Changes to a minibinder against a flavin reductase like protein

The target was a flavin reductase like domain-containing protein from Actinomycetes, possibly a single domain of it.

Target sequence: MSTHPVPDDERPARSRLHAVAMRGDDPGNDPRPDVEREFRNAMARLAAGVGVLSTLDPIGRACGLTVTAVSSVSLEPPLVLVCVKKDGFIHDALFVADGWSITFLAADQLDAAHYFARHRYPGDRDDFSPWRTSRADSGELILTGGMAAVTCVPHEMVDAGDHSVAIGRVVHIPEHMTGETPLIHGDRAYFAPGTPLA

Starting binder sequence: MTFEEKREFLKKQHAKLFKQFLEALAGSGLLPDSVFFSGDSSDDDDLVDAIYEFAKSEKGREKIYELFREFWKKFRKVRKELEK

Predicted starting complex, target first:
């Protein structure tokens, strides 16, 4: 749910995302190549776990962002990555934060996935009170109902087009995580896993 | 410039700009007189709570948004210039 005041001309029109009937135009009327649309559609098919990237914002408040672009990178040293949009609030916070964490959400945490994916205005404060949390040494909050979490210190930020790849060195694995079934995202929907195949 | 050198520079700029944000907020006359900005770490929690309570009113929220937006724009500009 968006909390932003809406002049429709300042954000993508919903009709562009539901495009064919609304446009009626030849392939040339989209200012972006067909590759961008096809790429977005293909990536939507990739099933992924769902995380909440957390840190402190530039004035020291706990904040979070729902992410799916998370991967392990290295074991020695232990490195993890997350991709964040350059125009997103959390992107610039990651440069100055003492650390950041990713909670891997459990299937019963869909409300958290939605909450931390919401649009935020400058100055908005995230409310973590609906969920049980623990606090990392670097000050950010971890949702202890999740499957697992990692806590990192900043290692590198890689410029990658309209995103940056934030690479963190894992310094702590939070304990007492109570999630038992992971939250999965794919095909623009959320799922719990079915019966394990092996 | 190494990532650590970029971080060190950006942390210094952040501290400078955050101090300007606090000074602008203190000079606004919109916070209760009981709120004091000392830079003590215990005052950070009190500051956050005071900003949150002030932001509950519509006028407080609008002023905080204005000042925070200006702080954020300045910091983002510094970060973007460093990335060049």
């Amino acid at each position: 749910m968006s909390t932003h005041p809406v002049p429709d001309d300042e954000r993508p029109a919903r009709s562009r995302l539901h495009a064919v009937a609304m446009r009626g135009d030849d392939p040339g009327n989209d200012p972006r190549p067909d590759v961008e649309r096809e790429f977005r559609n293909a990536m939507a098919r990739l099933a992924a776990g769902v995380g909440v990237l957390s840190t402190l914002d530039p004035i020291g408040r706990a904040c979070g962002l729902t992410v799916t672009a998370v991967s392990s990178v290295s074991l020695e040293p232990p490195l993890v990555l997350v991709c964040v949009k350059k125009d997103g609030f959390i992107h610039d916070a990651l440069f100055v934060a003492d650390g950041w964490s990713i909670t891997f959400l459990a299937a019963d945490q869909l409300d958290a996935a939605h909450y931390f994916a919401r649009h935020r205005y400058p100055g908005d404060r995230d409310d973590f009170s609906p969920w049980r949390t623990s606090r990392a040494d670097s000050g950010e909050l971890i949702l202890t109902g999740g499957m697992a979490a990692v806590t990192c210190v900043p290692h590198e930020m890689v410029d990658a087009g309209d995103h940056s790849v934030a690479i963190g060195r894992v310094v702590h694995i939070p304990e007492h995580m109570t999630g038992e079934t992971p939250l999965i995202h794919g095909d623009r929907a959320y799922f719990a896993p079915g019966t394990p195949l092996a | 410039m190494t990532f650590e050198e970029k971080r060190e520079f950006l942390k210094k700029q952040h501290a400078k700009l955050f101090k300007q944000f606090l000074e602008a907020l203190a000079g606004s006359g919109l916070l209760p007189d009981s709120v004091f900005f000392s830079g003590d770490s215990s005052d950070d929690d009190d500051l956050v709570d005071a900003i949150y309570e002030f932001a509950k009113s519509e006028k407080g929220r609008e002023k905080i948004y204005e000042l925070f937006r200006e702080f954020w724009k300045k910091f983002r500009k510094v970060r973007k210039e460093l990335e060049k």

All structures and effects on binding were computed, and none was tested by experiment.

The first mutant changed binder Phe18 to Tyr and Phe75 to Leu. Phe18 had rested against target Ile59, and Phe75 against target Asp92 and Val96. The pair was predicted to be harmless but brought no gain, so the start remained the working design. Tyr18 still met target Ile59, while Leu75 moved to target Pro58, suggesting that both positions tolerated a related side chain.

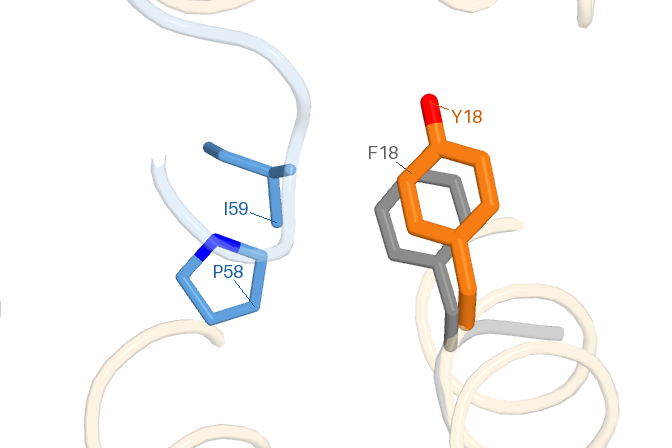
Binder Phe18 to Tyr beside target Pro58 and Ile59, with the old side chain gray, the new one orange and target residues blue. These views use one predicted model apiece and draw its polar contacts as dashes; the text follows the consensus of the predictions, so the two can differ.

The next mutant combined Leu10 to Asp, Phe68 to Ala and Arg79 to Lys. Leu10 had touched target Phe95, and Phe68 target Ile59, Pro122 and Gly123. Arg79 had lain against target His91 and Phe95 and formed a salt bridge with Asp92. Predicted affinity was far lower. No reliable pose emerged; placing a charge against target Phe95 was one plausible cost.

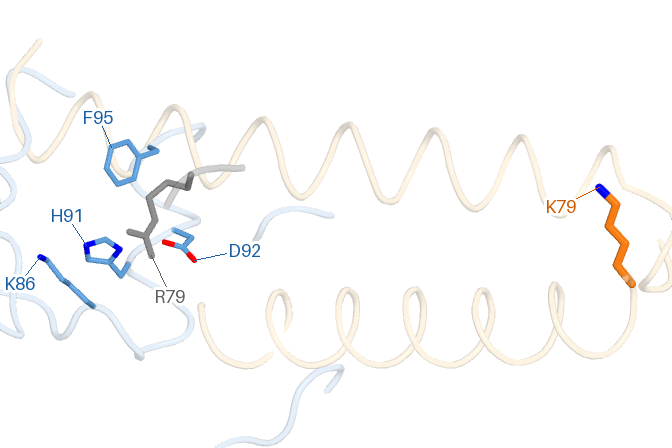
Binder Arg79 to Lys, overlaid on the working design's pose, near target His91, Asp92 and Phe95.

Arg7 to Phe came with Lys11 to Leu in the first helix. Arg7 had hydrogen bonded to the backbone of target Phe95 and Ala97 and touched Pro154, while Lys11 had met target Val96 and paired with Asp98. The mutant ranked far worse and could not be placed with confidence. Neither new side chain could supply those polar bonds, which probably mattered.

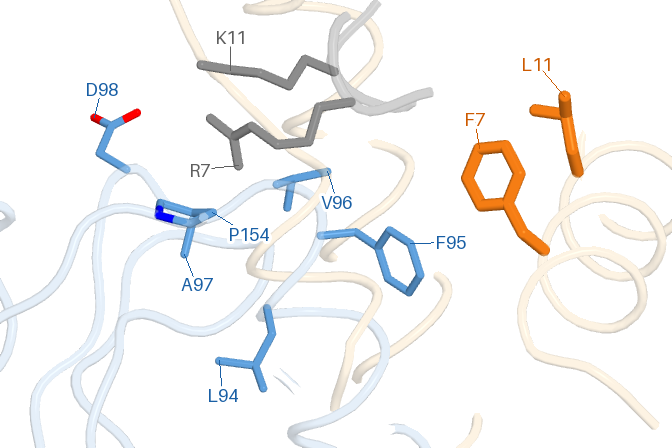
Binder Arg7 to Phe and Lys11 to Leu, overlaid on the working design's pose, near target Phe95, Val96, Ala97 and Asp98.

Phe3 to Tyr, Asp43 to Ile and Phe68 to Gln followed. Phe3 had nestled against target Phe95 and the strand from Pro154 to Met157, loop residue Asp43 had no stable partner, and Phe68 had covered target Ile59, Pro122 and Gly123. The set was predicted to be harmful. Its pose was uncertain, leaving no contacts to explain the loss.

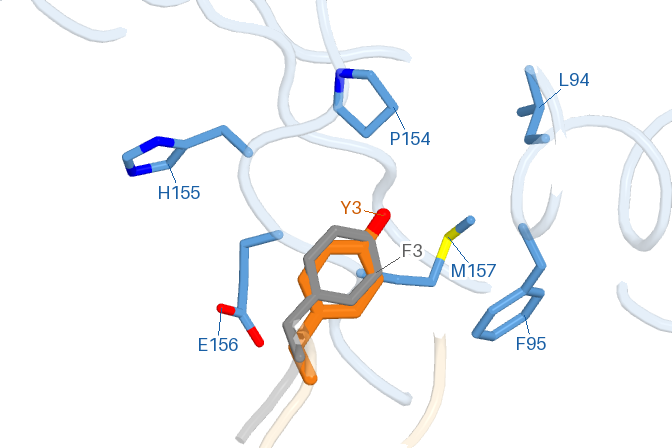
Binder Phe3 to Tyr near target Leu94, Phe95 and Pro154 through Met157.

Another mutant paired Arg7 to Met with Phe68 to His, replacing the hydrogen bond donor to target Phe95 and Ala97 and the ring against target Ile59. It ranked worse, and its placement was unresolved. Methionine could not reproduce arginine's bonds to the backbone, a possible cause that could not be separated from the histidine's effect.

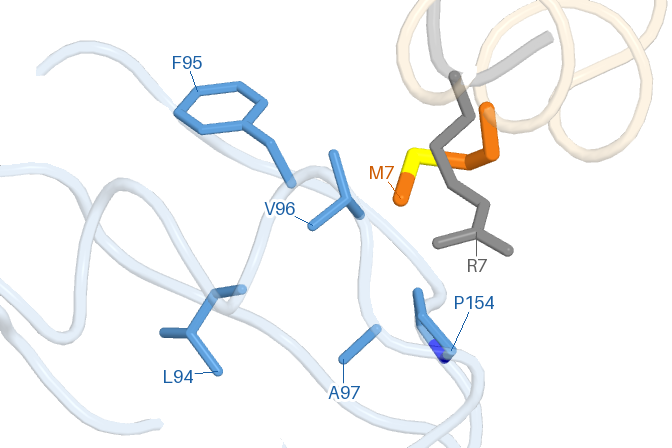
Binder Arg7 to Met beside target Phe95, Ala97 and Pro154.

Phe3 to Asn, Lys11 to Arg and Arg79 to Lys altered the ring against the target strand and the partners of target Asp98 and Asp92. Predicted affinity fell sharply, with no dependable pose. Both positive charges were preserved, so the loss of the ring or a different salt bridge geometry may have been responsible.

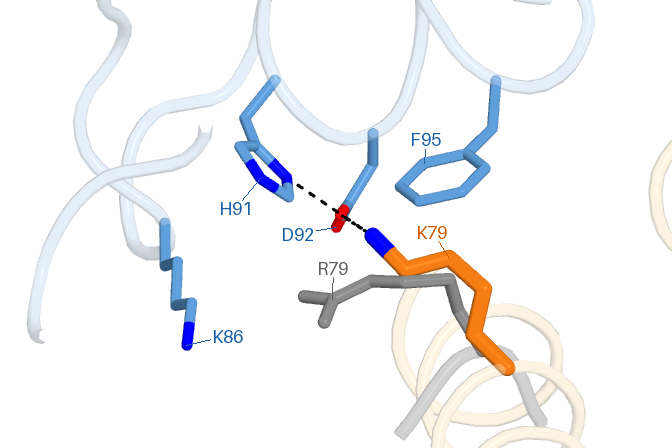
Binder Arg79 to Lys with target Lys86, His91, Asp92 and Phe95.

Asp40 to Ala, Phe68 to Glu and Lys80 to Glu were made next. Only Phe68, in the third helix, had steadily touched the target, at Ile59, Pro122 and Gly123. This mutant ranked better and became the working design. Glu68 stayed against target Ile59 and formed salt bridges with Arg61 and Arg125, although binder Tyr52 lost its contact with the latter. Ala40 and Glu80 found no partners, making charge pairing at position 68 the likeliest explanation, though it was not tested alone.

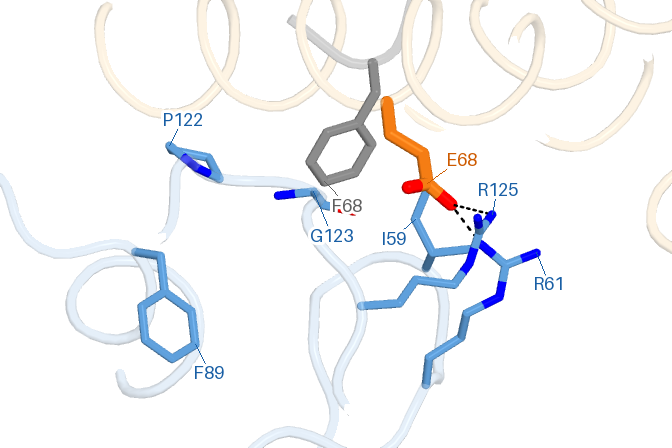
Binder Phe68 to Glu among target Ile59, Arg61, Pro122, Gly123 and Arg125.

Asp44 to Gln was combined with Trp72 to Leu. Asp44, in the second helix, had no lasting contact, and Trp72 at this stage lay on target Pro58 and Pro122. The pair was predicted to be helpful and was carried forward. Leu72 settled on target Pro58 and Ile59, and Gln44 grazed target Ile59 and Gly60. Binder Phe75 also reached target Pro58, while binder Phe21 left Ile59. The smaller leucine may have let the third helix fit this target loop better.

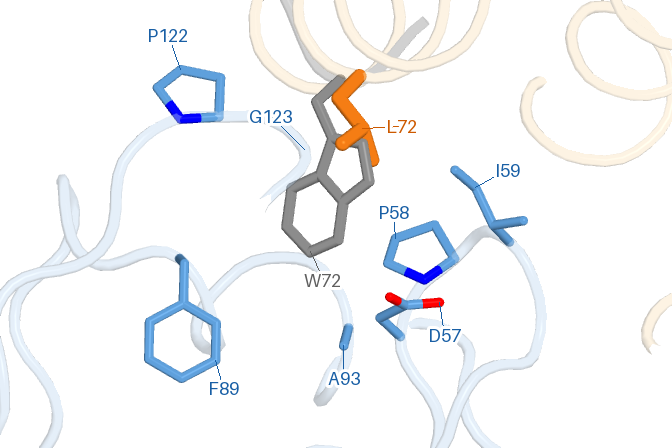
Binder Trp72 to Leu near target Pro58, Ile59, Phe89 and Pro122.

Val48 to Ser and Ile64 to Leu changed a residue resting on target Gly60 and one at the fringe of target Arg125. Predicted affinity was about the same, and the working design stood. Ser48 made no steady contact, Leu64 remained marginal, and binder Tyr65 met target Gly123. The valine's contact appeared dispensable.

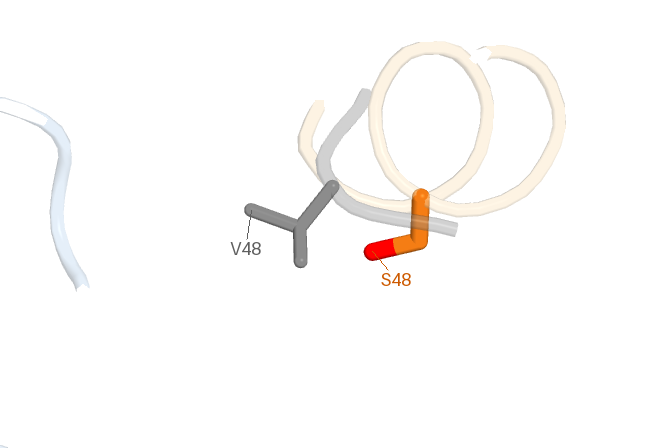
Binder Val48 to Ser, with the old binder overlaid on the new pose and no target residue near enough to draw.

Phe18 to Val was tried with Glu53 to Asn. Phe18 had leaned on target Ile59, whereas Glu53 had no regular partner. The mutant ranked far worse. The pose shifted, neither new residue held a target contact, and binder Leu72 lost target Ile59. Since tyrosine had been tolerated at position 18, a large ring there may have supported the surrounding packing.

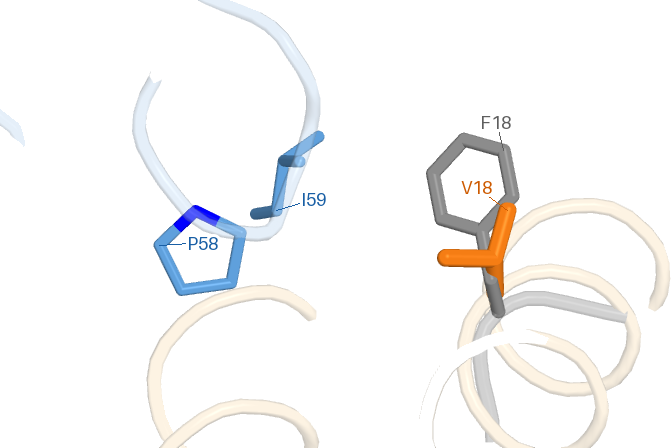
Binder Phe18 to Val near target Pro58 and Ile59.

Arg7 to Asp and Tyr52 to Phe came next. Arg7 had bonded to the backbone of target Phe95 and Ala97, and Tyr52 was again touching target Arg125 in the working design. The changes were predicted to be very harmful, and no trustworthy pose was found. Aspartate, short and negative, was probably a poor match for backbone carbonyls that had accepted hydrogen bonds from arginine.

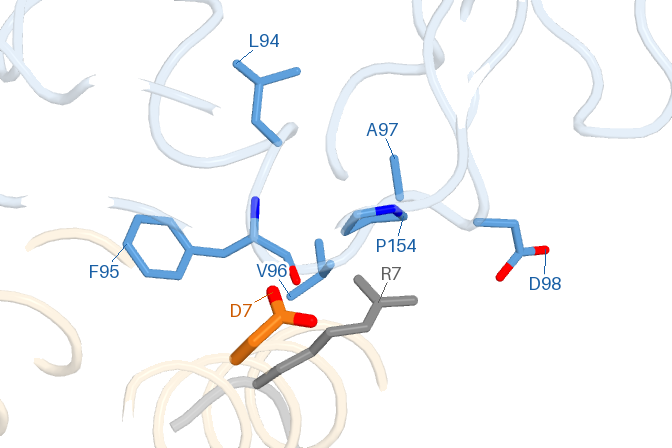
Binder Arg7 to Asp, overlaid on the working design's pose, near target Phe95, Ala97 and Asp98.

His14 to Asn was paired with Tyr65 to Gln. His14 had hydrogen bonded to the backbone of target Pro58 and touched both Pro58 and Val96; Tyr65 had only brushed target Gly123 and Arg125. Predicted affinity was higher, and both changes were kept. Asn14 preserved the bond and the contact with target Pro58, while Gln65 had no steady partner. Binder Lys11 regained its salt bridge to target Asp98, and binder Glu68 and Glu83 settled against target Arg61 and Phe95 respectively, though binder Phe18 eased off Ile59. Making the same bond with a smaller residue may have improved the overall seating.

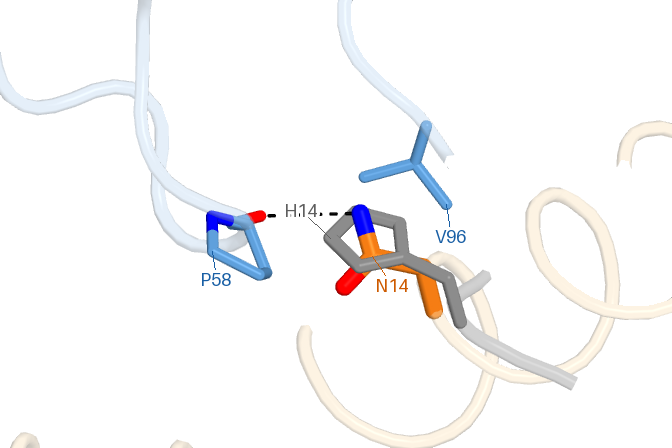
Binder His14 to Asn beside target Pro58 and Val96.

The following mutant carried Phe3 to Tyr, Arg69 to Glu and Phe71 to Leu. Phe3 had lain on target Phe95 and the neighboring strand, Arg69 on target Pro122, and Phe71 on target Pro58 and Ile59. It ranked far worse. Tyr3 retained the old contacts and Glu69 bonded to the backbone of target Gly123, but Leu71 reached only Ile59. The packing just gained by binder Glu68 and Glu83 also disappeared. Thinner cover of target Pro58 or the reversed charge at position 69 seemed likelier causes than the tyrosine.

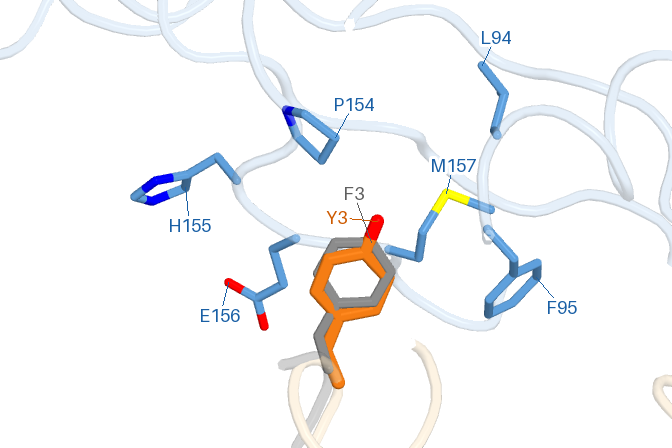
Binder Phe3 to Tyr with target Leu94, Phe95 and the strand from Pro154 to Met157.

Glu68 to Arg, Phe75 to Tyr and Arg79 to Pro all fell in the third helix. Glu68 had paired with target Arg61 and Arg125, and Phe75 had covered target Pro58, Asp92 and Val96. Arg79 had engaged target Lys86, His91, Asp92 and Phe95. Predicted affinity was much lower, and the binder had no well-defined placement. Arg68 would probably repel the target arginines, while proline would remove a salt bridge and could distort the helix.

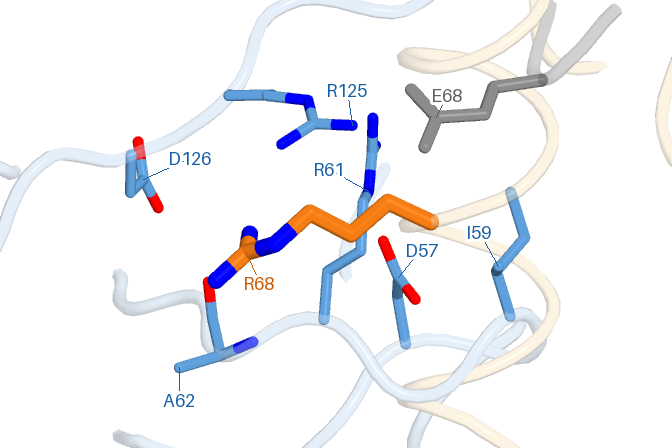
Binder Glu68 to Arg, overlaid on the working design's pose, near target Ile59, Arg61 and Arg125.

Phe3 to Tyr was then joined by Ser38 to Lys and Ile64 to Leu. Phe3 had touched target Phe95 and Pro154 through Met157, loop residue Ser38 had no stable contact, and Ile64 had skimmed target Arg125. The mutant ranked better and became the working design. Tyr3 kept the ring contacts and added a hydrogen bond to the backbone of target Leu94. Binder Arg7 bonded there too, and binder Lys6 met target Phe95, whereas Lys38 and Leu64 gained nothing. The new bonds plausibly helped, but Tyr3 had also appeared in two poorer mutants, so any benefit seemed to depend on the accompanying changes.

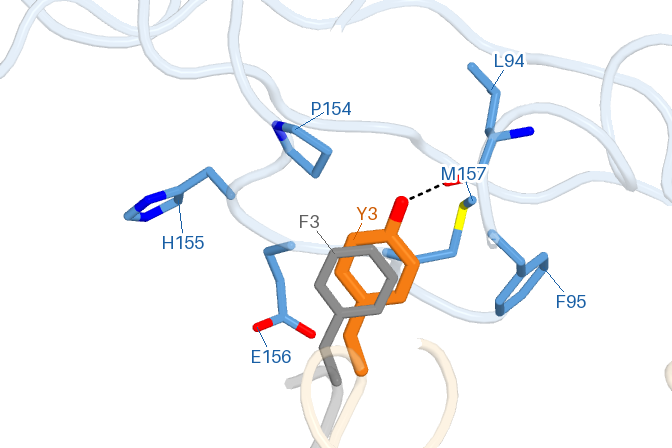
Binder Phe3 to Tyr beside target Leu94, Phe95 and Pro154 through Met157.

Phe18 to Val was next combined with Ser41 to Gln. By now Phe18 only grazed target Ile59, and Ser41 sat in a loop without a steady partner. The pair was predicted to be strongly harmful. Val18 just reached target Pro58, and Gln41 stayed unengaged. Binder Tyr3 and Arg7 lost their bonds to target Leu94, and binder Glu68 its packing against target Arg61. These distant losses suggested that the ring helped hold the binder in shape.

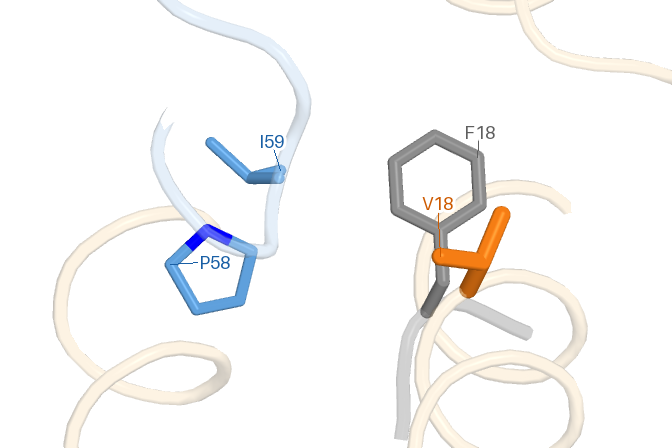
Binder Phe18 to Val with target Pro58 and Ile59.

Glu8 to Val, Glu23 to Lys and Asp45 to Ala replaced acidic residues that had no consistent target contact. The ranking was essentially unchanged, and the mutant was not kept. Ala45 lightly touched target Leu56 and Gly60, while Val8 and Lys23 stayed free. Binder Gln44 bonded to the backbone of target Pro58 and Ile59 and rested on Ile59, but these added contacts brought no evident predicted benefit.

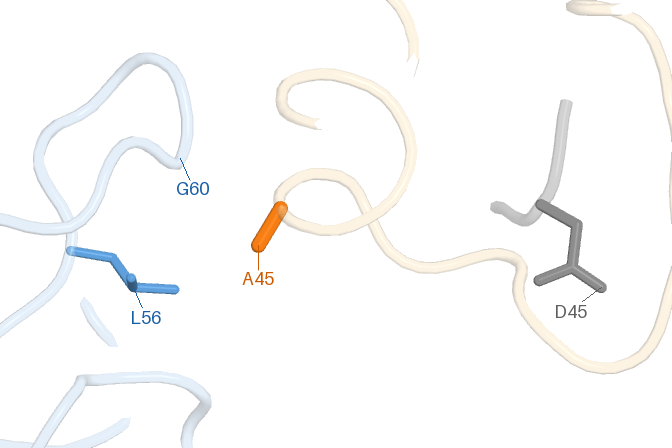
Binder Asp45 to Ala near target Leu56 and Gly60, with the old binder overlaid on the new pose.

The best design carried Phe3 to Tyr, His14 to Asn, Ser38 to Lys, Asp40 to Ala, Asp44 to Gln, Ile64 to Leu, Tyr65 to Gln, Phe68 to Glu, Trp72 to Leu and Lys80 to Glu. It ranked far better than the start, and its interface was modeled with confidence.

Final binder sequence: MTYEEKREFLKKQNAKLFKQFLEALAGSGLLPDSVFFKGASSDQDDLVDAIYEFAKSEKGREKLQELEREFLKKFRKVREELEK

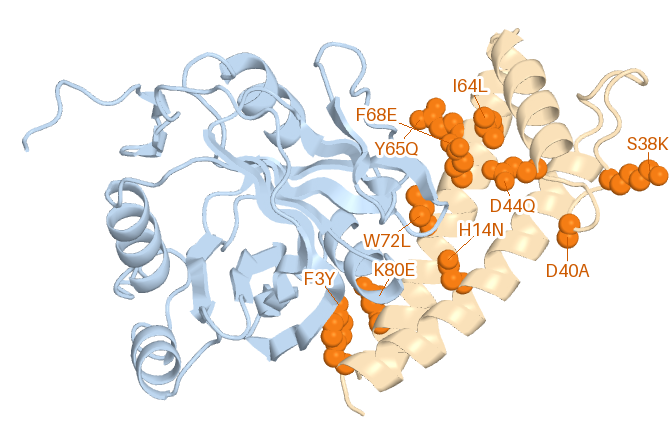
The whole final complex, with the target pale blue, the binder pale orange and side chains that differ from the start as orange spheres.

The predictions favored an interface carried by the binder's first and third helices, although every mutant held several changes and single preferences remained inferences. In the first helix, they favored an aromatic ring at position 3 against target Phe95 and the Pro154 to Met157 strand, with tyrosine able to bond to target Leu94. They also favored Arg7 donating hydrogen bonds to the target backbone, nonpolar Leu10 on target Phe95, positive Lys11 beside target Asp98, and compact, polar Asn14 bonding to target Pro58.

In the third helix, the predictions favored acidic Glu68 paired with target Arg61 and Arg125, nonpolar Phe71, Leu72 and Phe75 around the target's Pro58 and Ile59 loop, and Arg76 and Arg79 paired with target Asp92. A large ring at binder position 18 was preferred even when it scarcely met the target. The changes to avoid, judging from the poorer mutants, were replacing Arg7, shrinking the rings at positions 3, 18 or 71, putting an acid at 10 or 69 or a positive charge at 68, and exchanging Arg79 for lysine or proline.